# Reading an antibody interface on a peptidoglycan endopeptidase

The target, a peptidoglycan endopeptidase from Sphingomonadaceae: MEEVLGRARALIGVRFRLHGRDPATGLDCVGLVALAIARPDVGPRGYALRMDDPMRAAGWAAAADLMAGTGAAGEIVLLRPAAGQLHLGIANGSGGIVHADAGLGRVVERPGPLPWPVLARWRIKGEG

The starting antibody Fv, numbered sequentially along each chain: VH: QVQLVQSGAEVKKPGASVKVSCKASGYTFTDHNISWVRQAPGQGLEWMGVIVAYGYALYAQKLQGRVTMTTDTSTSTAYMELRSLRSDDTAVYYCARENKGYFDVWGQGTTVTVSS VL: DIQMTQSPSSLSASVGDRVTITCRASEDIEDGLSWYQQKPGKAPKLLIYAADNLQTGVPSRFSGSGSGTDFTLTISSLQPEDFATYYCQQYYPDDTFGQGTKLEIK

Modelled complex:
């Protein structure tokens, strides 16, 4: 969990790019999470995650062998910033997240409280 | 009306430091990053770095170690400090509001002259 | 490290002329390109963002085109207030300016 948050924090400042998976050219929220959990081979590619359906996000989490979250730092957080939009981030343990922010155009660590509903939390197996 | 208003002109000797302020108004300060761009006399624009919202800064490689960018969100003000000044740091220094990468609002510029 | 090369570095033109200025990126930057106008003693002013989007308040005689590596700023009918220096800037992924194009009255 601390390693996941540490990897996410190392990506702060990286440009936002829709569908981006390479920090040298940019990341979206999925690309950030994939790098943070060190599991790029199990992250969604293309349409593995439909952005308007939380049930598809849960299916992805199950397919990626993720466990239900406990509220700890380093967990993957599913958010709904607007109707028909889903977003992912890495919990910082203080009510905030590290995420790829399309509005700011970069990966940032946003302090809590979050202005968006949290729909789900997940953690990686074997780290806690 | 969105504005960025910078501090006044500075004259410095080599080896000194300069700190330029950039006060934002007319928008929510944490909704945008602030970049700093300088222009030596008769030369083009040179990106110096960006202060990302919530306090992280990224600097151009050639300035790494000499520059610090900060913000004070309570006053909606960004700061750029350049240390160990040289004569080739003589330039106009601009702050600029980043809109997803491009600069849609610019400060009026601050002339910094470094002379022995 | 993405390098931006503008052409020409300067040109002279008459009021009413159609003027084109080009900007070439050393790598594919998609549409992550903006254009700025700068008059002497003034801050730069945004003209075009995302290669071809006109900023609010900019006259329609200005237009941008291109994607990938080759980009063009066009002024369809040059006006006296358009004599200035023009810069491109890539922001995808870096922040790099072209060296500028000075547009002078003939």
């Amino acid at each position: 969990m601390e390693e996941v948050l540490g990897r996410a924090r190392a990506l702060i400042g990286v440009r936002f790019r829709l569908h981006g998976r390479d920090p040298a050219t940019g990341l979206d929220c999925v690309g950030l999470v994939a790098l943070a959990i060190a599991r790029p081979d199990v992250g969604p590619r293309g349409y593995a995650l439909r952005m308007d359906d939380p049930m598809r996000a849960a299916g992805w989490a199950a397919a990626a062998d993720l466990m239900a979250g406990t509220g700890a730092a380093g967990e993957i957080v599913l958010l709904r910033p607007a109707a028909g939009q889903l977003h992912l981030g890495i919990a910082n343990g203080s009510g905030g997240i590290v995420h790829a922010d399309a509005g700011l155009g970069r990966v940032v660590e946003r302090p809590g409280p979050l202005p968006w509903p949290v729909l789900a939390r997940w953690r990686i197996k074997g780290e806690g | 009306q969105v504005q960025l208003v910078q501090s006044g002109a500075e004259v410095k000797k080599p080896g000194a430091s300069v700190k330029v302020s950039c006060k934002a108004s007319g928008y929510t300060f944490t909704d945008h990053n602030i970049s700093w761009v300088r222009q030596a006399p008769g030369q083009g624009l040179e990106w110096m770095g960006v202060i990302v919202a919530y306090g992280y800064a990224l600097y151009a490689q050639k300035l790494q170690g000499r520059v610090t960018m900060t913000t004070d969100t309570s006053t909606s003000t960004a700061y750029m400090e350049l240390r160990s000044l040289r004569s080739d740091d003589t330039a106009v220094y601009y702050c600029a509001r980043e809109n997803k990468g491009y600069f849609d609002v610019w400060g009026q510029g601050t002339t910094v002259t470094v002379s022995s | 490290d993405i390098q931006m090369t503008q052409s020409p570095s300067s040109l002279s033109a008459s009021v009413g002329d159609r003027v084109t200025i080009t900007c070439r990126a050393s790598e594919d930057i998609e549409d992550g390109l903006s254009w700025y106008q700068q008059k002497p003693g003034k801050a730069p002013k945004l003209l075009i963002y995302a290669a071809d989007n006109l900023q609010t308040g900019v006259p329609s005689r200005f237009s941008g085109s291109g994607s990938g590596t080759d980009f063009t700023l066009t002024i369809s009918s040059l006006q006296p207030e358009d004599f200035a220096t023009y810069y491109c800037q890539q922001y995808y992924p870096d922040d790099t300016f072209g060296q500028g194009t000075k547009l002078e009255i003939k």

The site spans target strand residues G105 to R110 and nearby loops, including I12, R15, R17 and L104. It combines arginines with hydrophobic side chains. All structures and binding effects here are computed, not measured. Each mutant is compared with the reference, the best design so far.

## 1. Light-chain D95N

Problem: D95, in CDR-L3, forms salt bridges with target R15 and R106. Is D95N predicted to enhance affinity, reduce it or leave it alone?

Solution: Reduce it. No reliable binding mode emerges. Asparagine keeps the size but drops the charge, which the two arginines probably require.

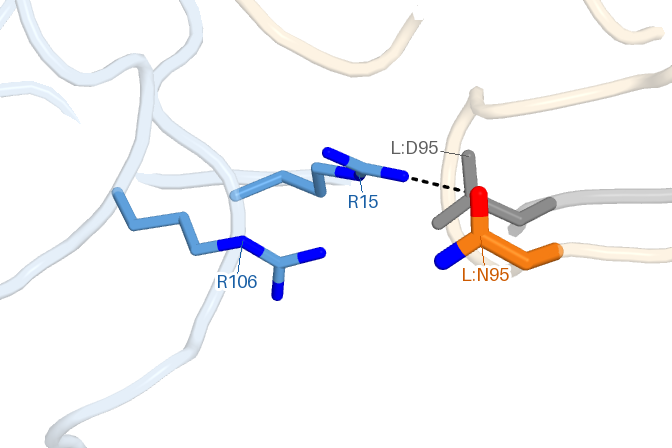
Light-chain D95N beside target R15 and R106, with the old side chain gray, the new one orange and target residues blue. Here and below, any dashes link polar atoms that lie close in one sampled model; the discussion ignores those that don't recur across predictions.

## 2. Heavy-chain E98Y

Problem: E98, in CDR-H3, pairs with the same two arginines. How does E98Y compare with the reference?

Solution: It falls far short in predicted affinity, and its placement is uncertain. A bulky neutral ring presumably cannot replace the salt bridges.

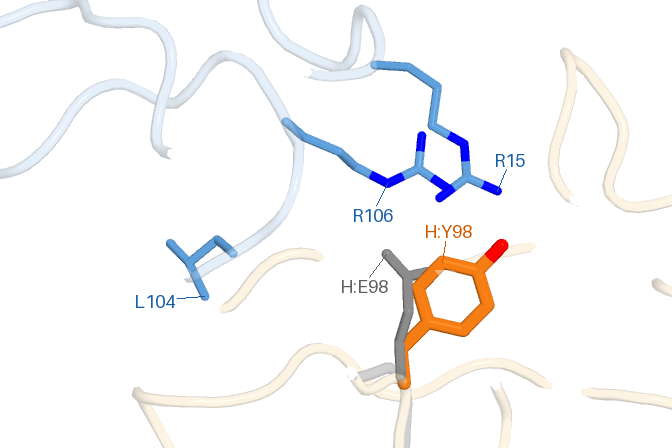
Heavy-chain E98Y, laid onto the earlier design's pose, with target R15, L104 and R106.

## 3. Light-chain D95K

Problem: What is the expected outcome when lysine replaces the aspartate bridging target R15 and R106?

Solution: Greatly diminished binding, with no dependable model of the complex. Lysine probably repels both arginines, which would explain why reversing the charge costs more than removing it.

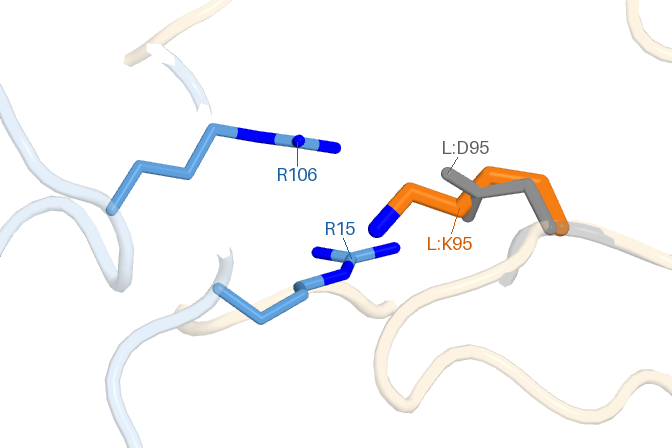
Light-chain D95K, laid onto the earlier design's pose, with target R15 and R106.

## 4. Heavy-chain D31Y

Problem: D31, in CDR-H1, only grazes target L104. What is D31Y likely to do to binding?

Solution: The prediction is that it weakens binding. The mutant has no well-defined position on the target, and so faint an original contact does not explain the loss.

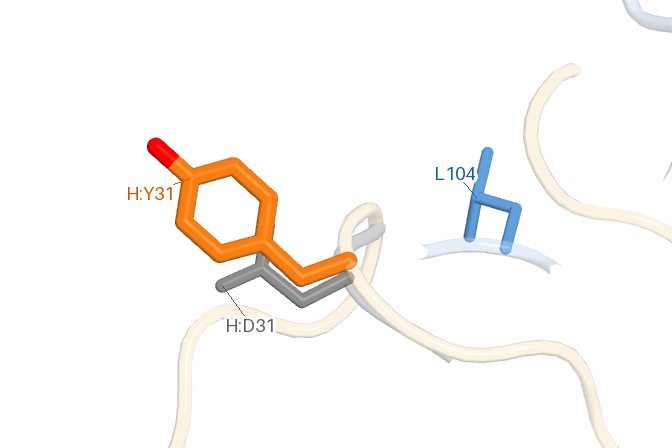
Heavy-chain D31Y near target L104.

## 5. Light-chain E30D

Problem: E30, in CDR-L1, makes a salt bridge with target R17. What happens to binding in E30D?

Solution: Predicted binding stays put. The shorter aspartate still reaches target R17, suggesting that either acid serves. The reference keeps E30.

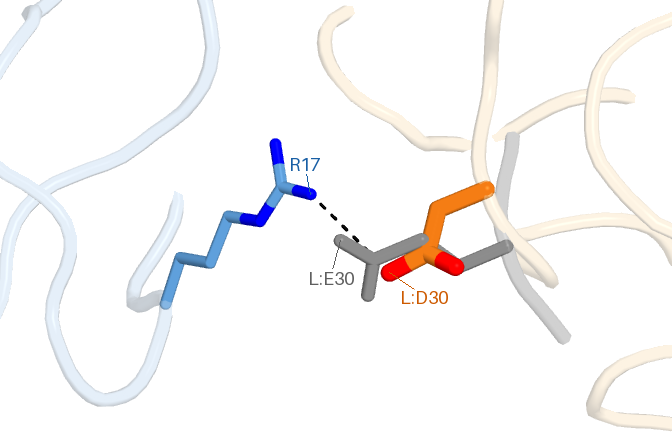
Light-chain E30D beside target R17.

## 6. Light-chain Y91L

Problem: Y91, in CDR-L3, hydrogen-bonds to target R15 through its backbone. What is the verdict on Y91L?

Solution: Highly detrimental to predicted binding, leaving the docking unresolved. Leucine has the same backbone atoms, so that bond alone does not explain the result. The ring may support the loop's shape.

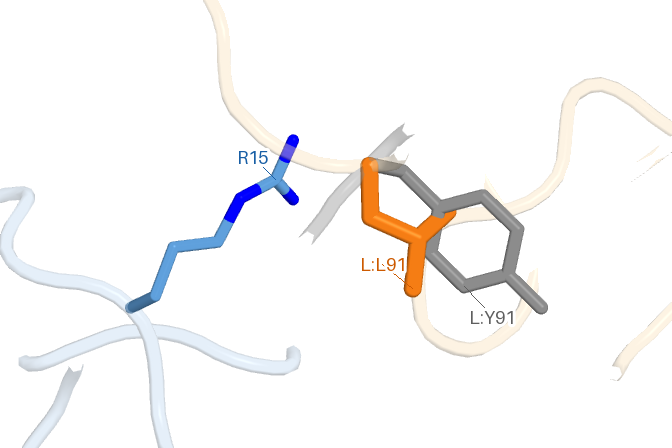
Light-chain Y91L, laid onto the earlier design's pose, with target R15.

## 7. Heavy-chain K100Y

Problem: K100, in CDR-H3, rests against target G103. Is K100Y affinity-enhancing, affinity-reducing or affinity-neutral?

Solution: Strongly affinity-reducing in the prediction, with no trustworthy arrangement of the partners. A flexible lysine may lie along this target loop where a rigid ring cannot.

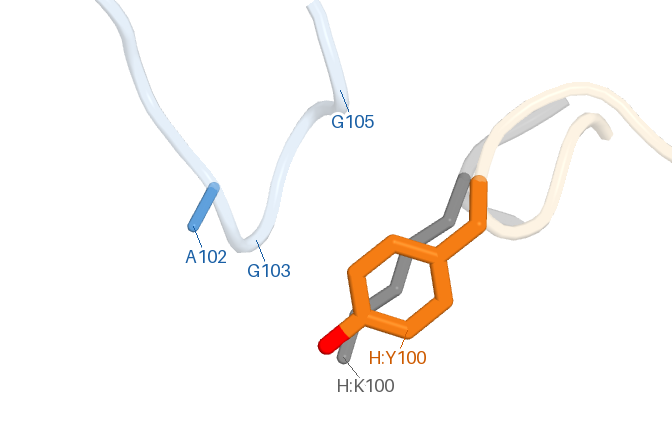
Heavy-chain K100Y with target A102, G103 and G105.

## 8. Heavy-chain Y54A

Problem: Y54, in CDR-H2, lies against target V108, R110 and P111 and hydrogen-bonds to R110. How does Y54A compare with the reference?

Solution: Its modelled binding is far poorer, and its orientation is unclear. A methyl group probably leaves most of that surface uncovered, and it cannot supply a hydrogen bond.

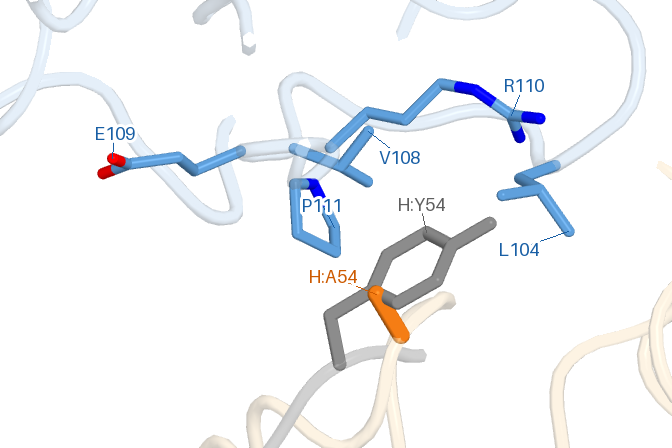
Heavy-chain Y54A with target V108, R110 and P111.

## 9. Heavy-chain Y56Q

Problem: Y56, in CDR-H2, contacts target I12. What is the expected outcome of Y56Q?

Solution: Improved predicted binding. Q56 retains target I12, adds contact with target E109 and hydrogen-bonds to its backbone. Heavy-chain V50 also meets target R106. The flexible amide seems to reach a backbone partner that tyrosine misses. Y56Q joins the reference.

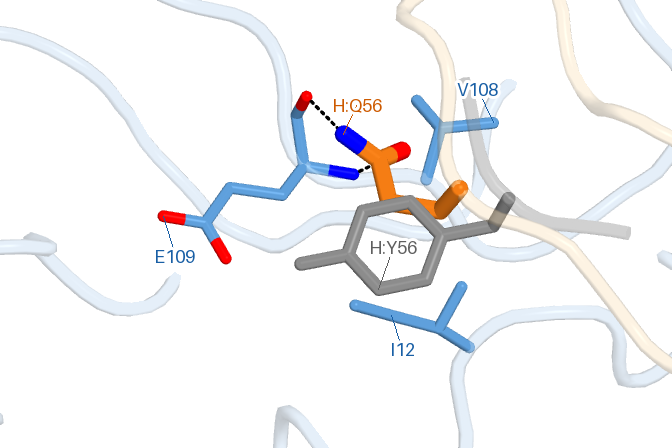
Heavy-chain Y56Q with target I12, V108 and E109.

## 10. Heavy-chain H32R

Problem: H32, in CDR-H1, has only marginal contact with target L104. What is H32R likely to do?

Solution: Essentially nothing to predicted binding. Arginine likewise just brushes target L104, so its length and charge apparently find no use here. H32 stays.

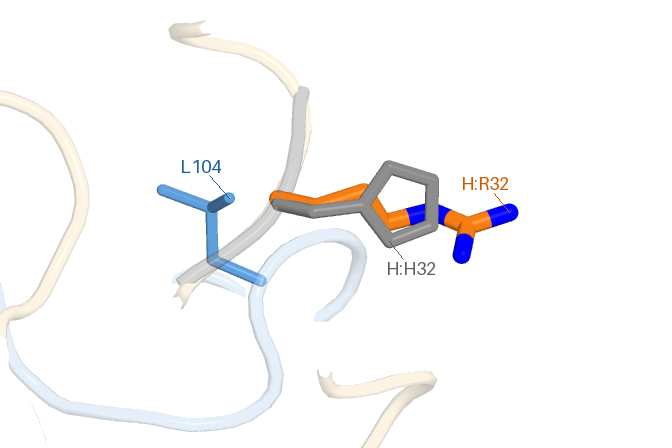
Heavy-chain H32R near target L104.

## 11. Heavy-chain Y54Q

Problem: Y54 covers target V108, R110 and P111, with a hydrogen bond to R110. What happens to binding in Y54Q?

Solution: It is predicted to drop sharply, and no convincing complex results. Glutamine can form hydrogen bonds, yet fares as badly as alanine, suggesting that the broad aromatic face matters.

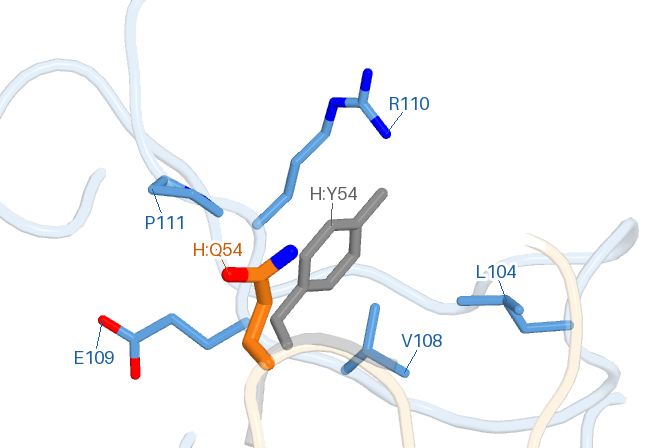
Heavy-chain Y54Q with target V108, R110 and P111.

## 12. Heavy-chain V52I

Problem: V52, in CDR-H2, sits against target V108. What is the verdict on V52I?

Solution: Beneficial to predicted binding. I52 touches both target V108 and R106, while heavy-chain V50 loses its hold on R106. Light-chain D94 gains a backbone hydrogen bond to target R15. One extra carbon plausibly fills a small gap beside the strand. V52I is carried forward with Y56Q.

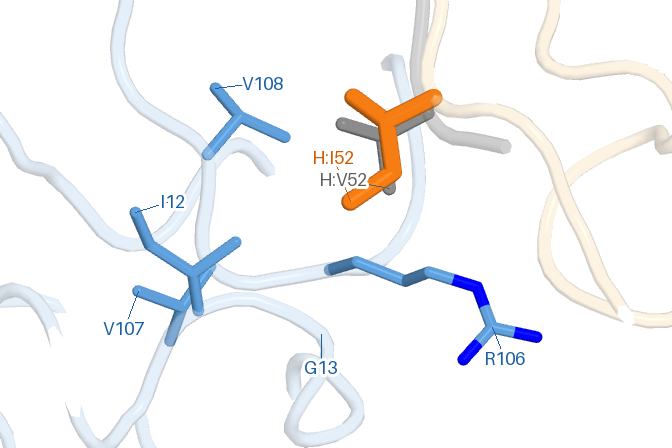
Heavy-chain V52I with target R106, V107 and V108.

## 13. Heavy-chain G101N

Problem: G101, in CDR-H3, is at the very edge of contact with target R15. Does G101N enhance affinity, reduce it or neither?

Solution: Neither, by prediction. N101 hydrogen-bonds to target R15, light-chain Y91 leans against that arginine, and heavy-chain V50 replaces I52 against target R106. However, light-chain P93 and D94 lose their backbone hydrogen bonds to target R15. Gains and losses appear to cancel, and G101 stays.

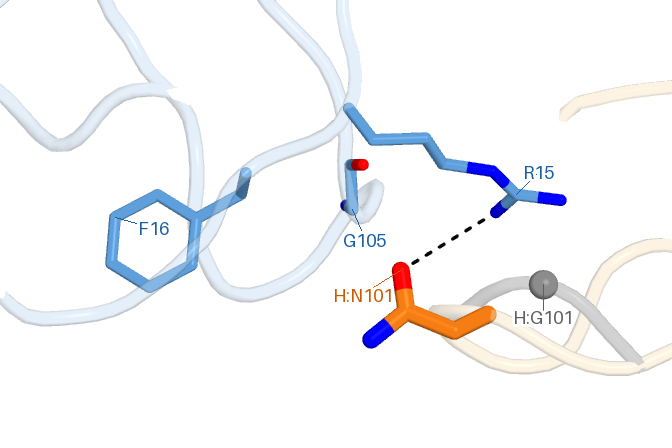
Heavy-chain G101N with target R15, F16 and G105.

## 14. Heavy-chain I52Y

Problem: I52 nestles against target R106 and V108. How does I52Y compare with the reference?

Solution: It trails far behind in predicted affinity and cannot be placed reliably. A space that accepts valine and prefers isoleucine is probably too tight for tyrosine.

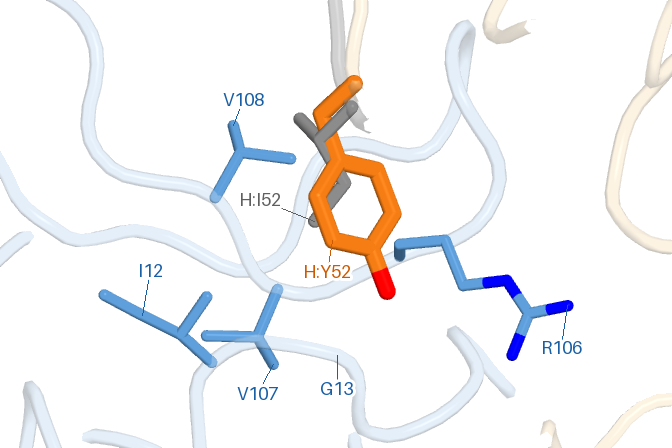
Heavy-chain I52Y with target R106, V107 and V108.

## 15. Heavy-chain V50K

Problem: V50, in CDR-H2, now only skims target R106. What is the expected outcome of V50K?

Solution: Much weaker predicted binding, with the geometry left in doubt. Lysine likely brings unwelcome length and positive charge close to the target's arginine.

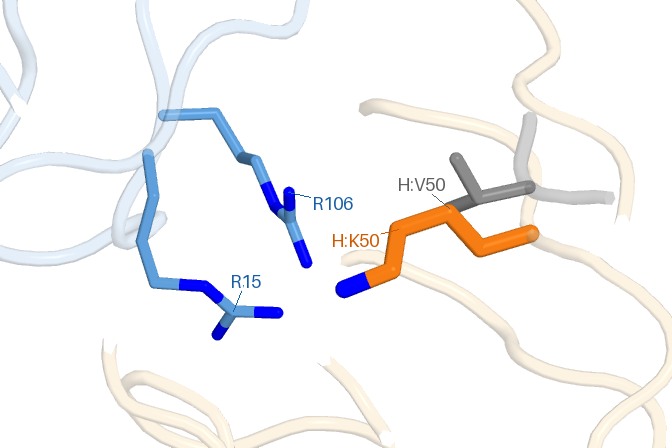
Heavy-chain V50K with target R15 and R106.

## 16. Heavy-chain A53P

Problem: A53, in CDR-H2, touches target L104. What is A53P likely to do to binding?

Solution: It is predicted to enhance it. P53 keeps the contact with target L104, while heavy-chain I52 loses its contact with target R106. These changes do not explain the gain, though proline may stiffen the loop in a suitable shape. A53P joins the reference.

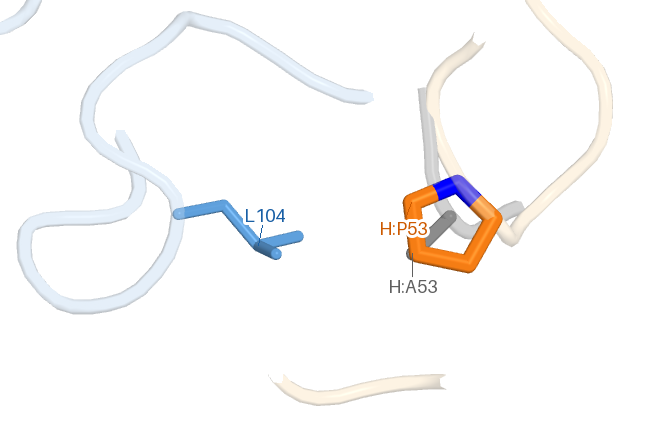
Heavy-chain A53P beside target L104.

## The resulting design

The best design carries heavy-chain V52I/A53P/Y56Q, all in CDR-H2. It has a confidently modelled interface and is predicted to bind far better than the starting antibody.

Its sequence: VH: QVQLVQSGAEVKKPGASVKVSCKASGYTFTDHNISWVRQAPGQGLEWMGVIIPYGQALYAQKLQGRVTMTTDTSTSTAYMELRSLRSDDTAVYYCARENKGYFDVWGQGTTVTVSS VL: DIQMTQSPSSLSASVGDRVTITCRASEDIEDGLSWYQQKPGKAPKLLIYAADNLQTGVPSRFSGSGSGTDFTLTISSLQPEDFATYYCQQYYPDDTFGQGTKLEIK

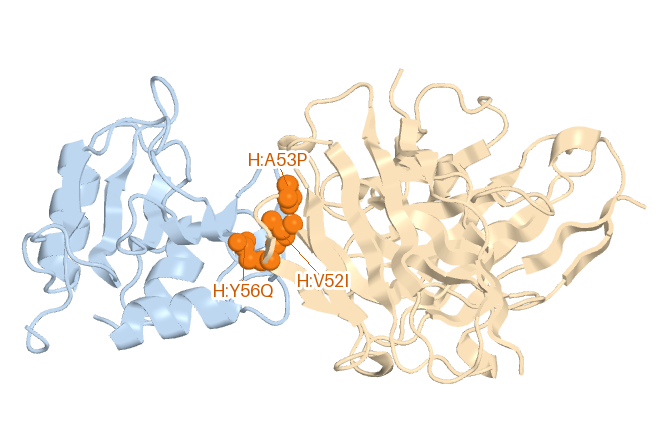
The whole final complex, with the target pale blue, the binder pale orange and the side chains that differ from the start as orange spheres.

## What this target wants

The predictions favor acids facing the target's arginines: heavy-chain E98 and light-chain D95 for target R15 and R106, and either glutamate or aspartate at light-chain 30 for target R17.

Along the strand, they favor a close fit from heavy-chain CDR-H2: isoleucine at 52 against target V108, proline at 53 against target L104, tyrosine at 54 over target V108, R110 and P111, and glutamine at 56 reaching the backbone of target E109. They also favor keeping light-chain Y91 and heavy-chain D31 and K100.

They disfavor removing the acids that pair with target R15 and R106, placing lysine beside those arginines, losing the ring at heavy-chain 54, or introducing tyrosine at heavy-chain 31, 52 or 100. A new hydrogen bond, as at heavy-chain 101, may bring no predicted gain when others are lost in exchange.